Sequence changes in a nanobody modelled against 3-deoxy-manno-octulosonate cytidylyltransferase

The nanobody covered a largely hydrophobic surface formed by the target's N-terminal strand and neighbouring helices. The target was 3-deoxy-manno-octulosonate cytidylyltransferase from Gammaproteobacteria, possibly represented by a single domain. All structures and mutational effects described here came from computational prediction, and none was measured.

Target sequence: MSFIVIIPARYSSSRLPGKPLVDIGGKPMIQRVYELAEKSKADEVYIATDHNDIIDCCSSFGAKALMTKANTLQEQIELLKFQSY

Starting nanobody: QVQLQESGGGLVQTGGSLRLSCKASGRTSSIKSTAWSRQAPGKQREFVASISSTGPSTYYSGSVKGRFTVSRDNAKETVYLQMNDLKPEDSAVYYCAAIEPVTGLGTNVYGLYWGRGTQVTVSS

Modelled complex:
């Protein structure tokens, strides 16, 4: 009976958007998503990302963000590593 | 909500076979894929095999490919892992995990559920 939430937050292949970092009412978009996910009663909430700017941003609001490999299937397989005991 | 229960583990000799079961209860239609992972003492949990909820798409780690087969019985809400030609390095706690989308958050978000695991011990 274990449940975690994982938020993929990719920096696009273009460097322009940085969509997870876009300001939404005074907070980065990724912070808004994280705060909503915390209400899910998951044991843990993680952010899976491919970019250090997103790691740094998540660190500033206390969220756990980890680098993951890029392939969609391999990304889901990598998500299994977030299982806790 | 999805709850998963693994079963079928045990003690088996090298070269033997076991079949693990992962029984799902709750909203099985929300599951996009089911995966087996395993963890031996002192090692990081590793991927074993997965199967999509809608078809015969299966994936295997290199260490088990050709020896293990993942399958699904939708009528019983059960995913199986048939393990043949077992080796001592296959000894681990095996976990069944379900991956489903979580909607309503404005971006792709995944829920990951897993059970308590079942112990497989392969004697030499």
């Amino acid at each position: 009976m274990s449940f975690i939430v994982i938020i993929p937050a990719r920096y696009s292949s273009s460097r322009l958007p940085g969509k997870p970092l876009v300001d939404i009412g005074g907070k980065p978009m990724i912070q808004r998503v994280y705060e909503l996910a915390e209400k899910s009663k998951a044991d843990e909430v993680y952010i899976a990302t491919d970019h250090n700017d997103i790691i740094d941003c998540c660190s500033s609001f206390g969220a756990k963000a980890l680098m993951t490999k890029a392939n969609t299937l391999q990304e889901q397989i990598e998500l299994l590593k977030f299982q806790s005991y | 909500q999805v709850q998963l229960q693994e079963s079928g583990g045990g003690l088996v000799q090298t070269g033997g076979s076991l079949r693990l079961s992962c029984k799902a209860s709750g909203r099985t239609s929300s599951i996009k894929s089911t995966a087996w992972s395993r963890q031996a003492p002192g090692k990081q949990r590793e991927f074993v095999a997965s199967i999509s909820s809608t078809g015969p798409s299966t994936y295997y780690s290199g260490s088990v490919k050709g020896r293990f087969t993942v399958s699904r019985d939708n009528a019983k809400e059960t995913v199986y892992l048939q393990m043949n030609d077992l080796k001592p390095e296959d000894s681990a706690v095996y976990y069944c995990a379900a991956i489903e989308p979580v909607t309503g958050l404005g971006t792709n978000v995944y829920g990951l559920y897993w059970g308590r695991g079942t112990q497989v011990t392969v004697s030499s």

Residues were numbered sequentially along each chain, without an antibody numbering scheme. Each step mutated the parent, meaning the best nanobody so far, and was compared with it. Initially, binder residues Tyr110, Leu112 and Trp114 formed backbone hydrogen bonds with target Ile6, Ile4 and Ser2, respectively, running alongside the target's strand.

1. Thr107Ile and Tyr110Gly, both in CDR3, had a strongly negative predicted effect. In the parent, Thr107 lay against target Val33, and Tyr110 against target Pro8 and Leu79. The mutant could not be placed reliably. Glycine removes the ring and loosens the backbone, a plausible cause, although the two mutations were not separated.

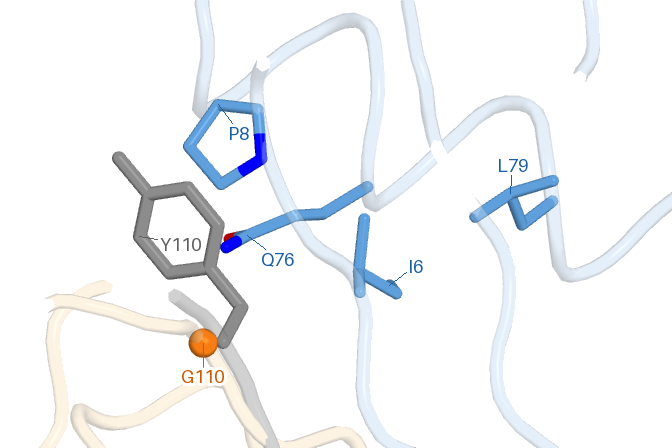
Tyr110Gly beside target Ile6, Pro8, Gln76 and Leu79, with the old side chain gray, the new one orange and target residues blue. In every panel, a dashed line is a polar contact in that particular model; some don't hold up in repeat predictions, and the text doesn't count them.

2. The predicted effect of Tyr59Phe with Tyr110Met was negative. Tyr59, in CDR2, had rested on target Leu73, and the mutant's position was uncertain. Both replacements remained hydrophobic, suggesting that ring shape or a hydroxyl mattered at one site or both.

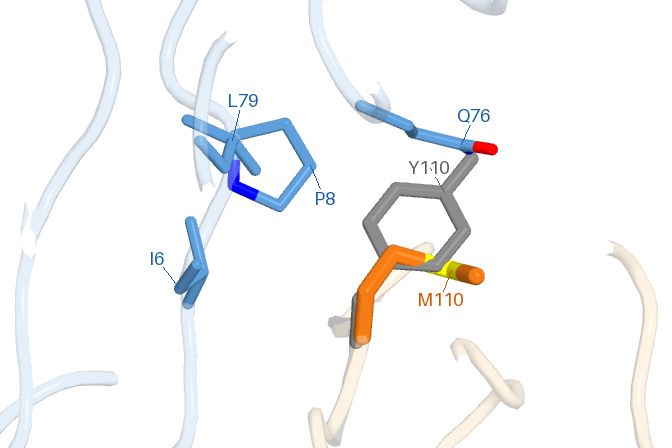
Tyr110Met with target Ile6, Pro8, Gln76 and Leu79.

3. Leu105Lys, Tyr110Phe and Gly111Asn together gave a negative prediction. No dependable complex emerged. Lysine brought charge where leucine had met target Leu36 and Ala37, and asparagine added bulk where glycine had skimmed target Phe3 and Ile4. Either could have masked a harmless loss of the Tyr110 hydroxyl.

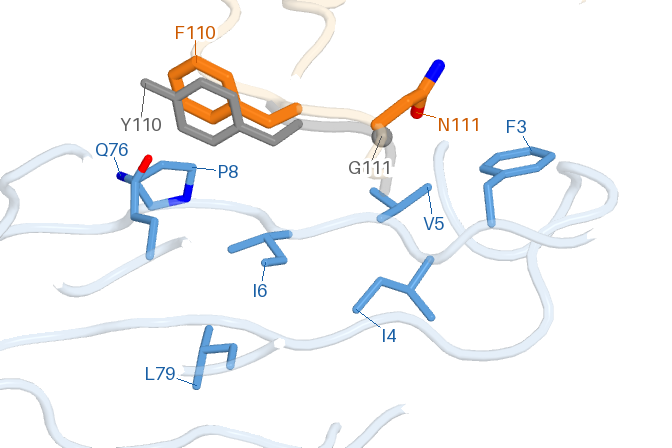
Tyr110Phe and Gly111Asn along target Phe3 to Ile6, with Pro8 and Leu79.

4. For Tyr59Glu, Gly106Tyr and Tyr113Glu, the predicted effect was negative. The tyrosines had covered target Leu73 and Phe3, whereas Gly106 had no consistent partner. The binding mode was unresolved, but carboxylates would be poor substitutes against these nonpolar side chains.

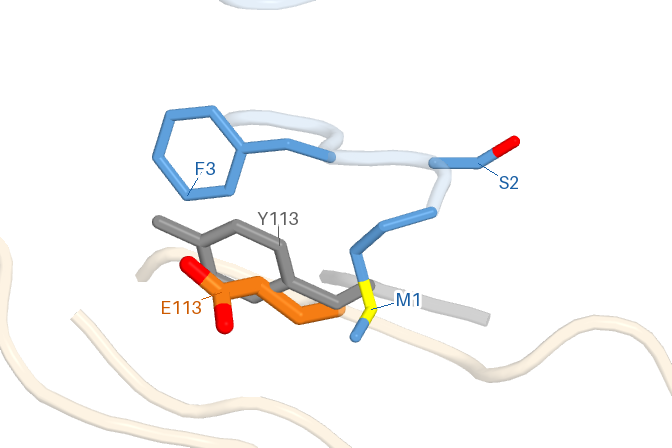
Tyr113Glu near target Met1, Ser2 and Phe3.

5. Thr107Ser was predicted to be essentially neutral. Lacking threonine's methyl group, serine only grazed target Val33, so the original contact apparently contributed little. The starting design remained the parent.

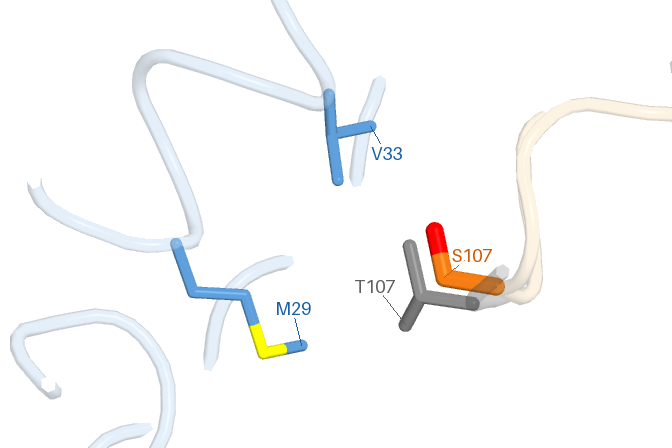
Thr107Ser beside target Met29 and Val33.

6. Ala97Leu, at the base of CDR3, made little predicted difference and was not retained. Leucine settled against target Leu80 and Gln83, which alanine had scarcely reached, but binder Ala35 lost its contact with Leu80. The gain and loss may have cancelled.

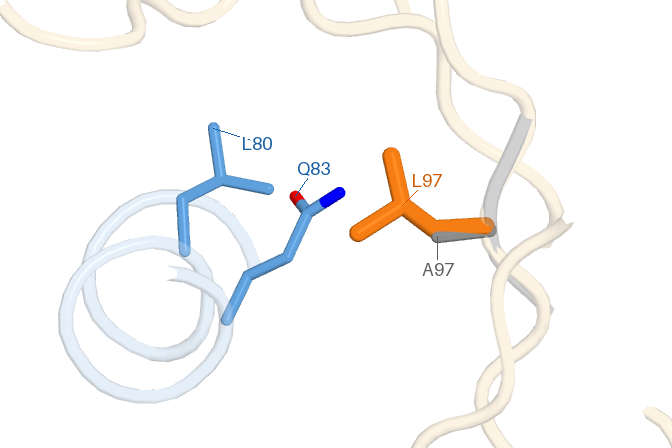
Ala97Leu facing target Leu80 and Gln83.

7. A negative effect was predicted for Ala35Leu, Leu105Arg and Gly106Ala. The mutant had no well-defined placement. Leucine may have crowded target Leu80, which Ala35 in CDR1 already touched, and arginine introduced charge beside the hydrophobic target Leu36 and Ala37.

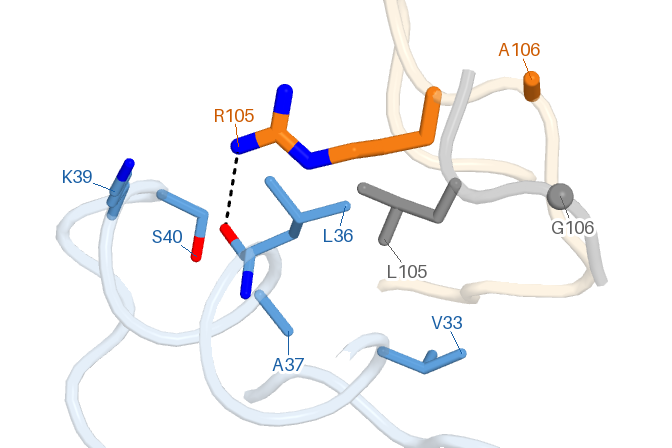
Leu105Arg and Gly106Ala near target Val33, Leu36, Ala37 and Lys39.

8. Combining Val109His with Leu112Thr was strongly negative in the prediction. Val109 had contacted target Ile7, while Leu112 had nestled among target Ile4, Ile6 and Leu80. No reliable arrangement was obtained, perhaps because both hydrophobic side chains along the paired strand had become more polar.

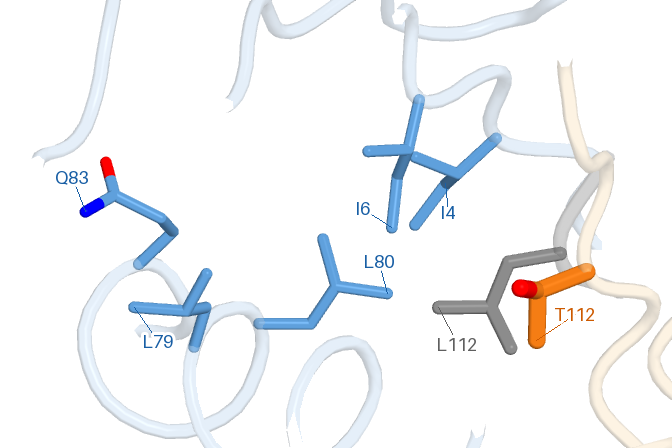
Leu112Thr among target Ile4, Ile6, Leu79 and Leu80.

9. Ser33Ile, Ile99Leu and Thr107Phe had a positive predicted effect, and this mutant became the parent. The former residues at 33 and 99 had only brushed target Gln76. Both replacements packed against it, and Leu99 also reached target Leu79. Phe107 extended beyond target Val33 to Pro20 and Met29. Elsewhere, binder Trp114 gained a hydrogen bond to the backbone of target Phe82, while binder Ser37 lost one to target Gln83. Broader nonpolar coverage probably helped, but no mutation could be credited individually.

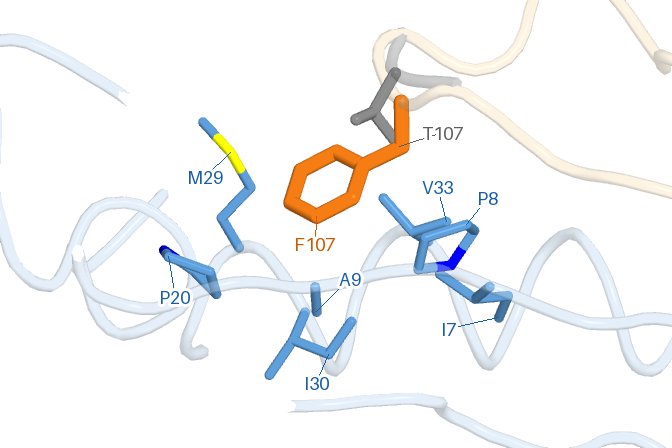
Thr107Phe with target Pro20, Met29, Ile30 and Val33.

10. With Gly111Asn and Tyr113Pro, the predicted effect was strongly negative. The model left the complex poorly defined. Proline removed the ring that had lain on target Phe3 and constrained the backbone between strand-pairing binder residues Leu112 and Trp114. Asparagine, again in a negative combination, may also have crowded the strand.

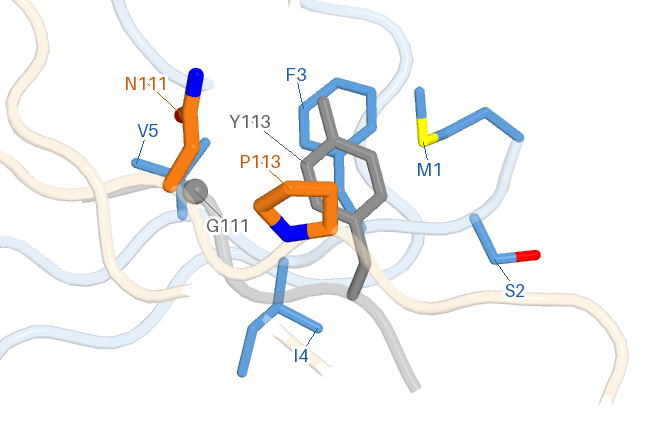
Gly111Asn and Tyr113Pro along target Met1 to Val5.

11. The prediction was virtually unchanged by Tyr113Trp, which was not carried forward. Tryptophan covered target Phe3 as tyrosine had, and binder Phe107 picked up target Leu36. Either aromatic ring appeared adequate at 113.

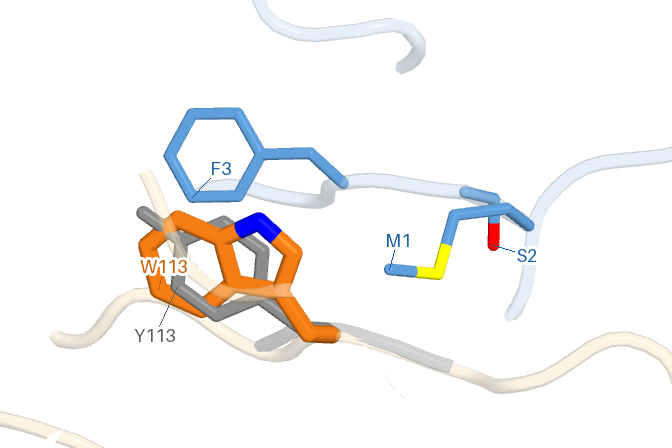
Tyr113Trp beside target Met1, Ser2 and Phe3.

12. Ser50Asp and Val109Phe produced a strongly negative predicted effect. Ser50, in CDR2, had sat at the fringe of target Ile77, and Val109 against target Ile7. No trustworthy placement was found. Charge beside isoleucine or a bulky ring against the strand could each have been responsible.

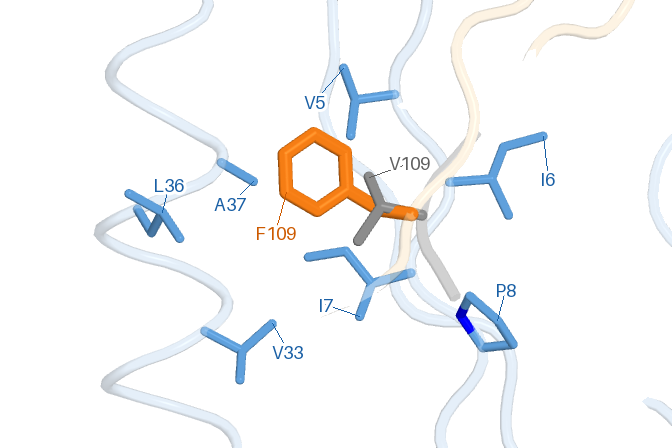
Val109Phe with target Val5 to Pro8, Val33 and Leu36.

13. The predicted effect of Ala35Val with Asn108Met was strongly negative. The nanobody shifted, and residue 35 moved from target Leu80 to Ile77. Met108 only glanced target Pro8, much as asparagine had. Binder Arg45 lost a hydrogen bond to target Gln83, while binder Tyr59 and Leu99 left target Ile77 and Gln76, respectively. As in step 7, position 35 may have lacked room for a larger residue.

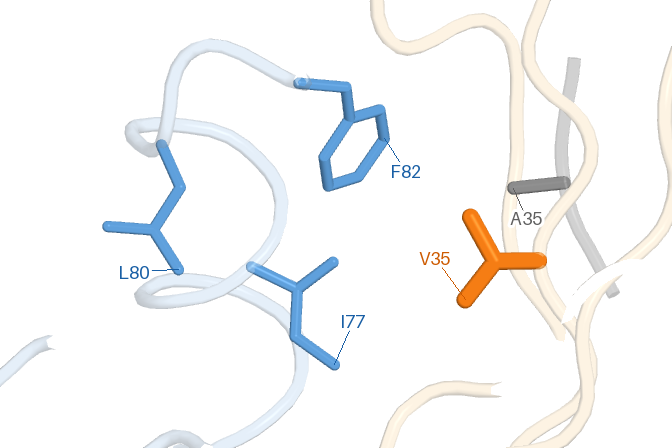
Ala35Val near target Ile77, Leu80 and Phe82.

14. Leu99Ile, Tyr110Thr and Leu112Ser were together predicted to be strongly negative. Residue 99 exchanged target Gln76 and Leu79 for Leu80. Residues 110 and 112 kept their backbone hydrogen bonds, but the tyrosine's packing on target Pro8, Gln76 and Leu79 disappeared, along with its hydrogen bond to Gln76. So did the leucine's contacts with target Ile6, Leu80 and Phe82. Strand pairing seemed insufficient without large side chains filling the adjoining surface.

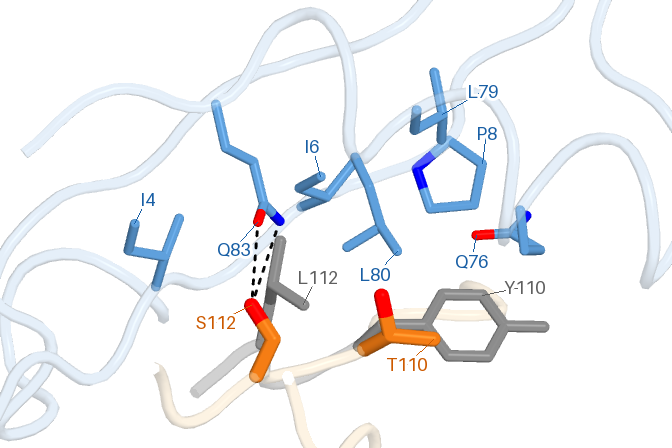
Tyr110Thr and Leu112Ser with target Ile4, Ile6, Pro8, Gln76, Leu79 and Leu80.

15. A strongly negative prediction followed Phe107Gln, Tyr110Ile and Leu112Arg. The nanobody adopted a different pose, with residue 110 pairing with target Ile4 instead of Ile6, and residue 112 with target Ser2 instead of Ile4. Gln107 kept none of phenylalanine's contacts. Arg112 formed a salt bridge with target Glu44, which apparently did not compensate for the displaced strand and lost aromatic packing.

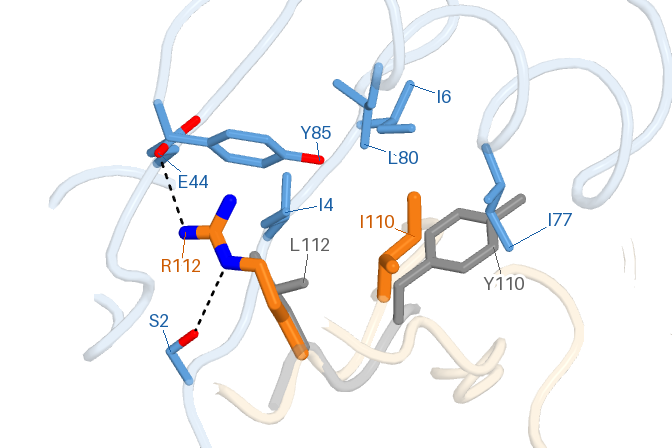
Tyr110Ile and Leu112Arg with target Ser2, Ile4, Ile6 and Glu44, the old binder superposed on the new pose.

16. Val109Ala alone had a positive predicted effect and was carried forward. Alanine gave up valine's contact with target Ile7 and only lightly touched target Val5, Ile6 and Pro8. Binder Phe107 traded target Met29 for Leu36. These contacts did not readily explain the gain. Relief of crowding would fit the negative combinations containing histidine or phenylalanine here.

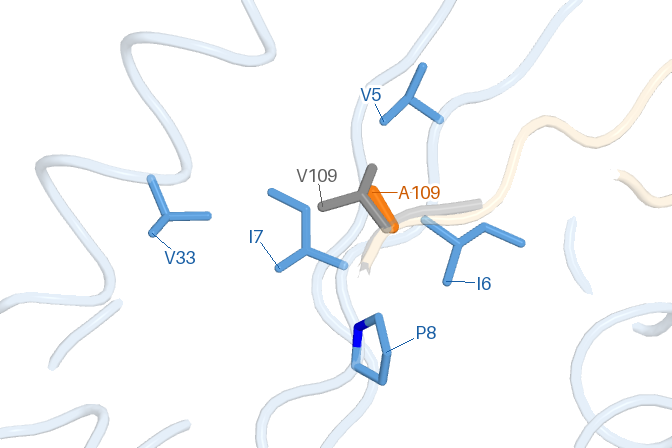
Val109Ala beside target Val5 to Pro8 and Val33.

17. For Gly104Ile with Leu105Gly, the predicted effect was positive, giving a new parent. Ile104 packed against target Val5, Leu36 and Ala37, where glycine had made no lasting contact. Leu105 had by then been only marginally touching Leu36, as was its replacement. Binder Phe107 returned from Leu36 to target Met29. Moving the hydrophobic side chain one position earlier probably filled this patch better, although neither mutation was tested alone.

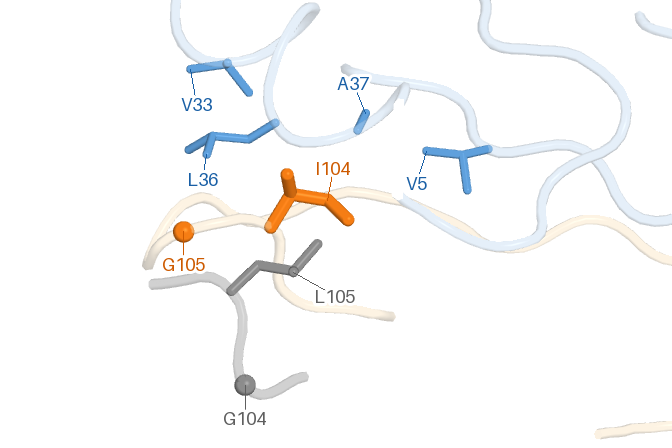
Gly104Ile and Leu105Gly with target Val5, Val33, Leu36 and Ala37, the old binder superposed on the new pose.

18. Ile33Ala and Phe107Thr were negative in the prediction, and the parent was kept. Ala33 scarcely reached target Gln76, and Thr107 retained target Val33 but lost Met29. Binder Ser37 regained its hydrogen bond to target Gln83, while binder Trp114 lost its bond to target Phe82. The result suggested that bulk at 33, 107 or both had contributed in step 9.

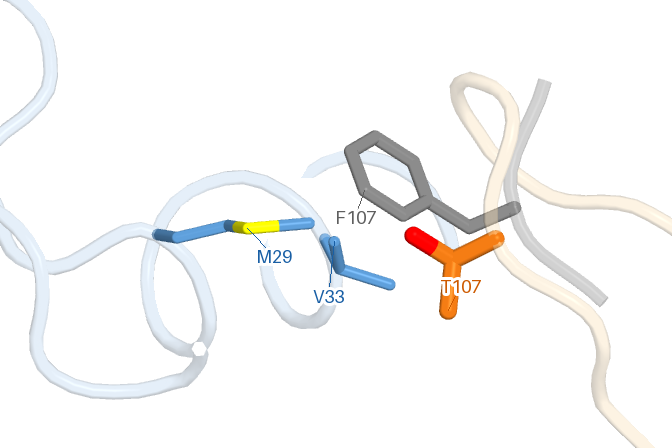
Phe107Thr beside target Met29 and Val33.

The best design came from step 17 and carried Ser33Ile, Ile99Leu, Gly104Ile, Leu105Gly, Thr107Phe and Val109Ala. Its interface was modelled with confidence and predicted to be far better than the starting one.

Final nanobody: QVQLQESGGGLVQTGGSLRLSCKASGRTSSIKITAWSRQAPGKQREFVASISSTGPSTYYSGSVKGRFTVSRDNAKETVYLQMNDLKPEDSAVYYCAALEPVTIGGFNAYGLYWGRGTQVTVSS

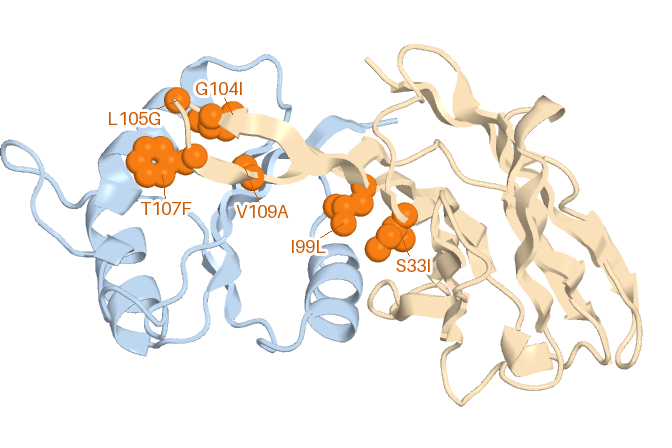
The final complex, with the target pale blue, the binder pale orange and side chains differing from the start as orange spheres.

Overall, the predictions favored a binder that paired its backbone with target Ser2, Ile4 and Ile6 and covered the adjoining hydrophobic surface. Binder Tyr110, against target Pro8 and Leu79, and Leu112, against target Ile6, Leu80 and Phe82, appeared central, although they were only ever changed in combinations. Trp114 completed the pairing, and either tyrosine or tryptophan at 113 suited target Phe3. Binder Phe47, Tyr59 and Arg45 supported the interface at target Ile77, Leu80 and Gln83.

The favored designs placed an aromatic ring at 107 against target Met29 and Val33, a branched hydrophobe at 104 against target Val5, Leu36 and Ala37, and aliphatic residues at 33 and 99 around target Gln76. Alanine was preferred at 109, and small residues appeared safest at 35 and 111. The predictions disfavored combinations that put charge against nonpolar patches, introduced proline into the paired strand, or replaced Tyr110 or Leu112.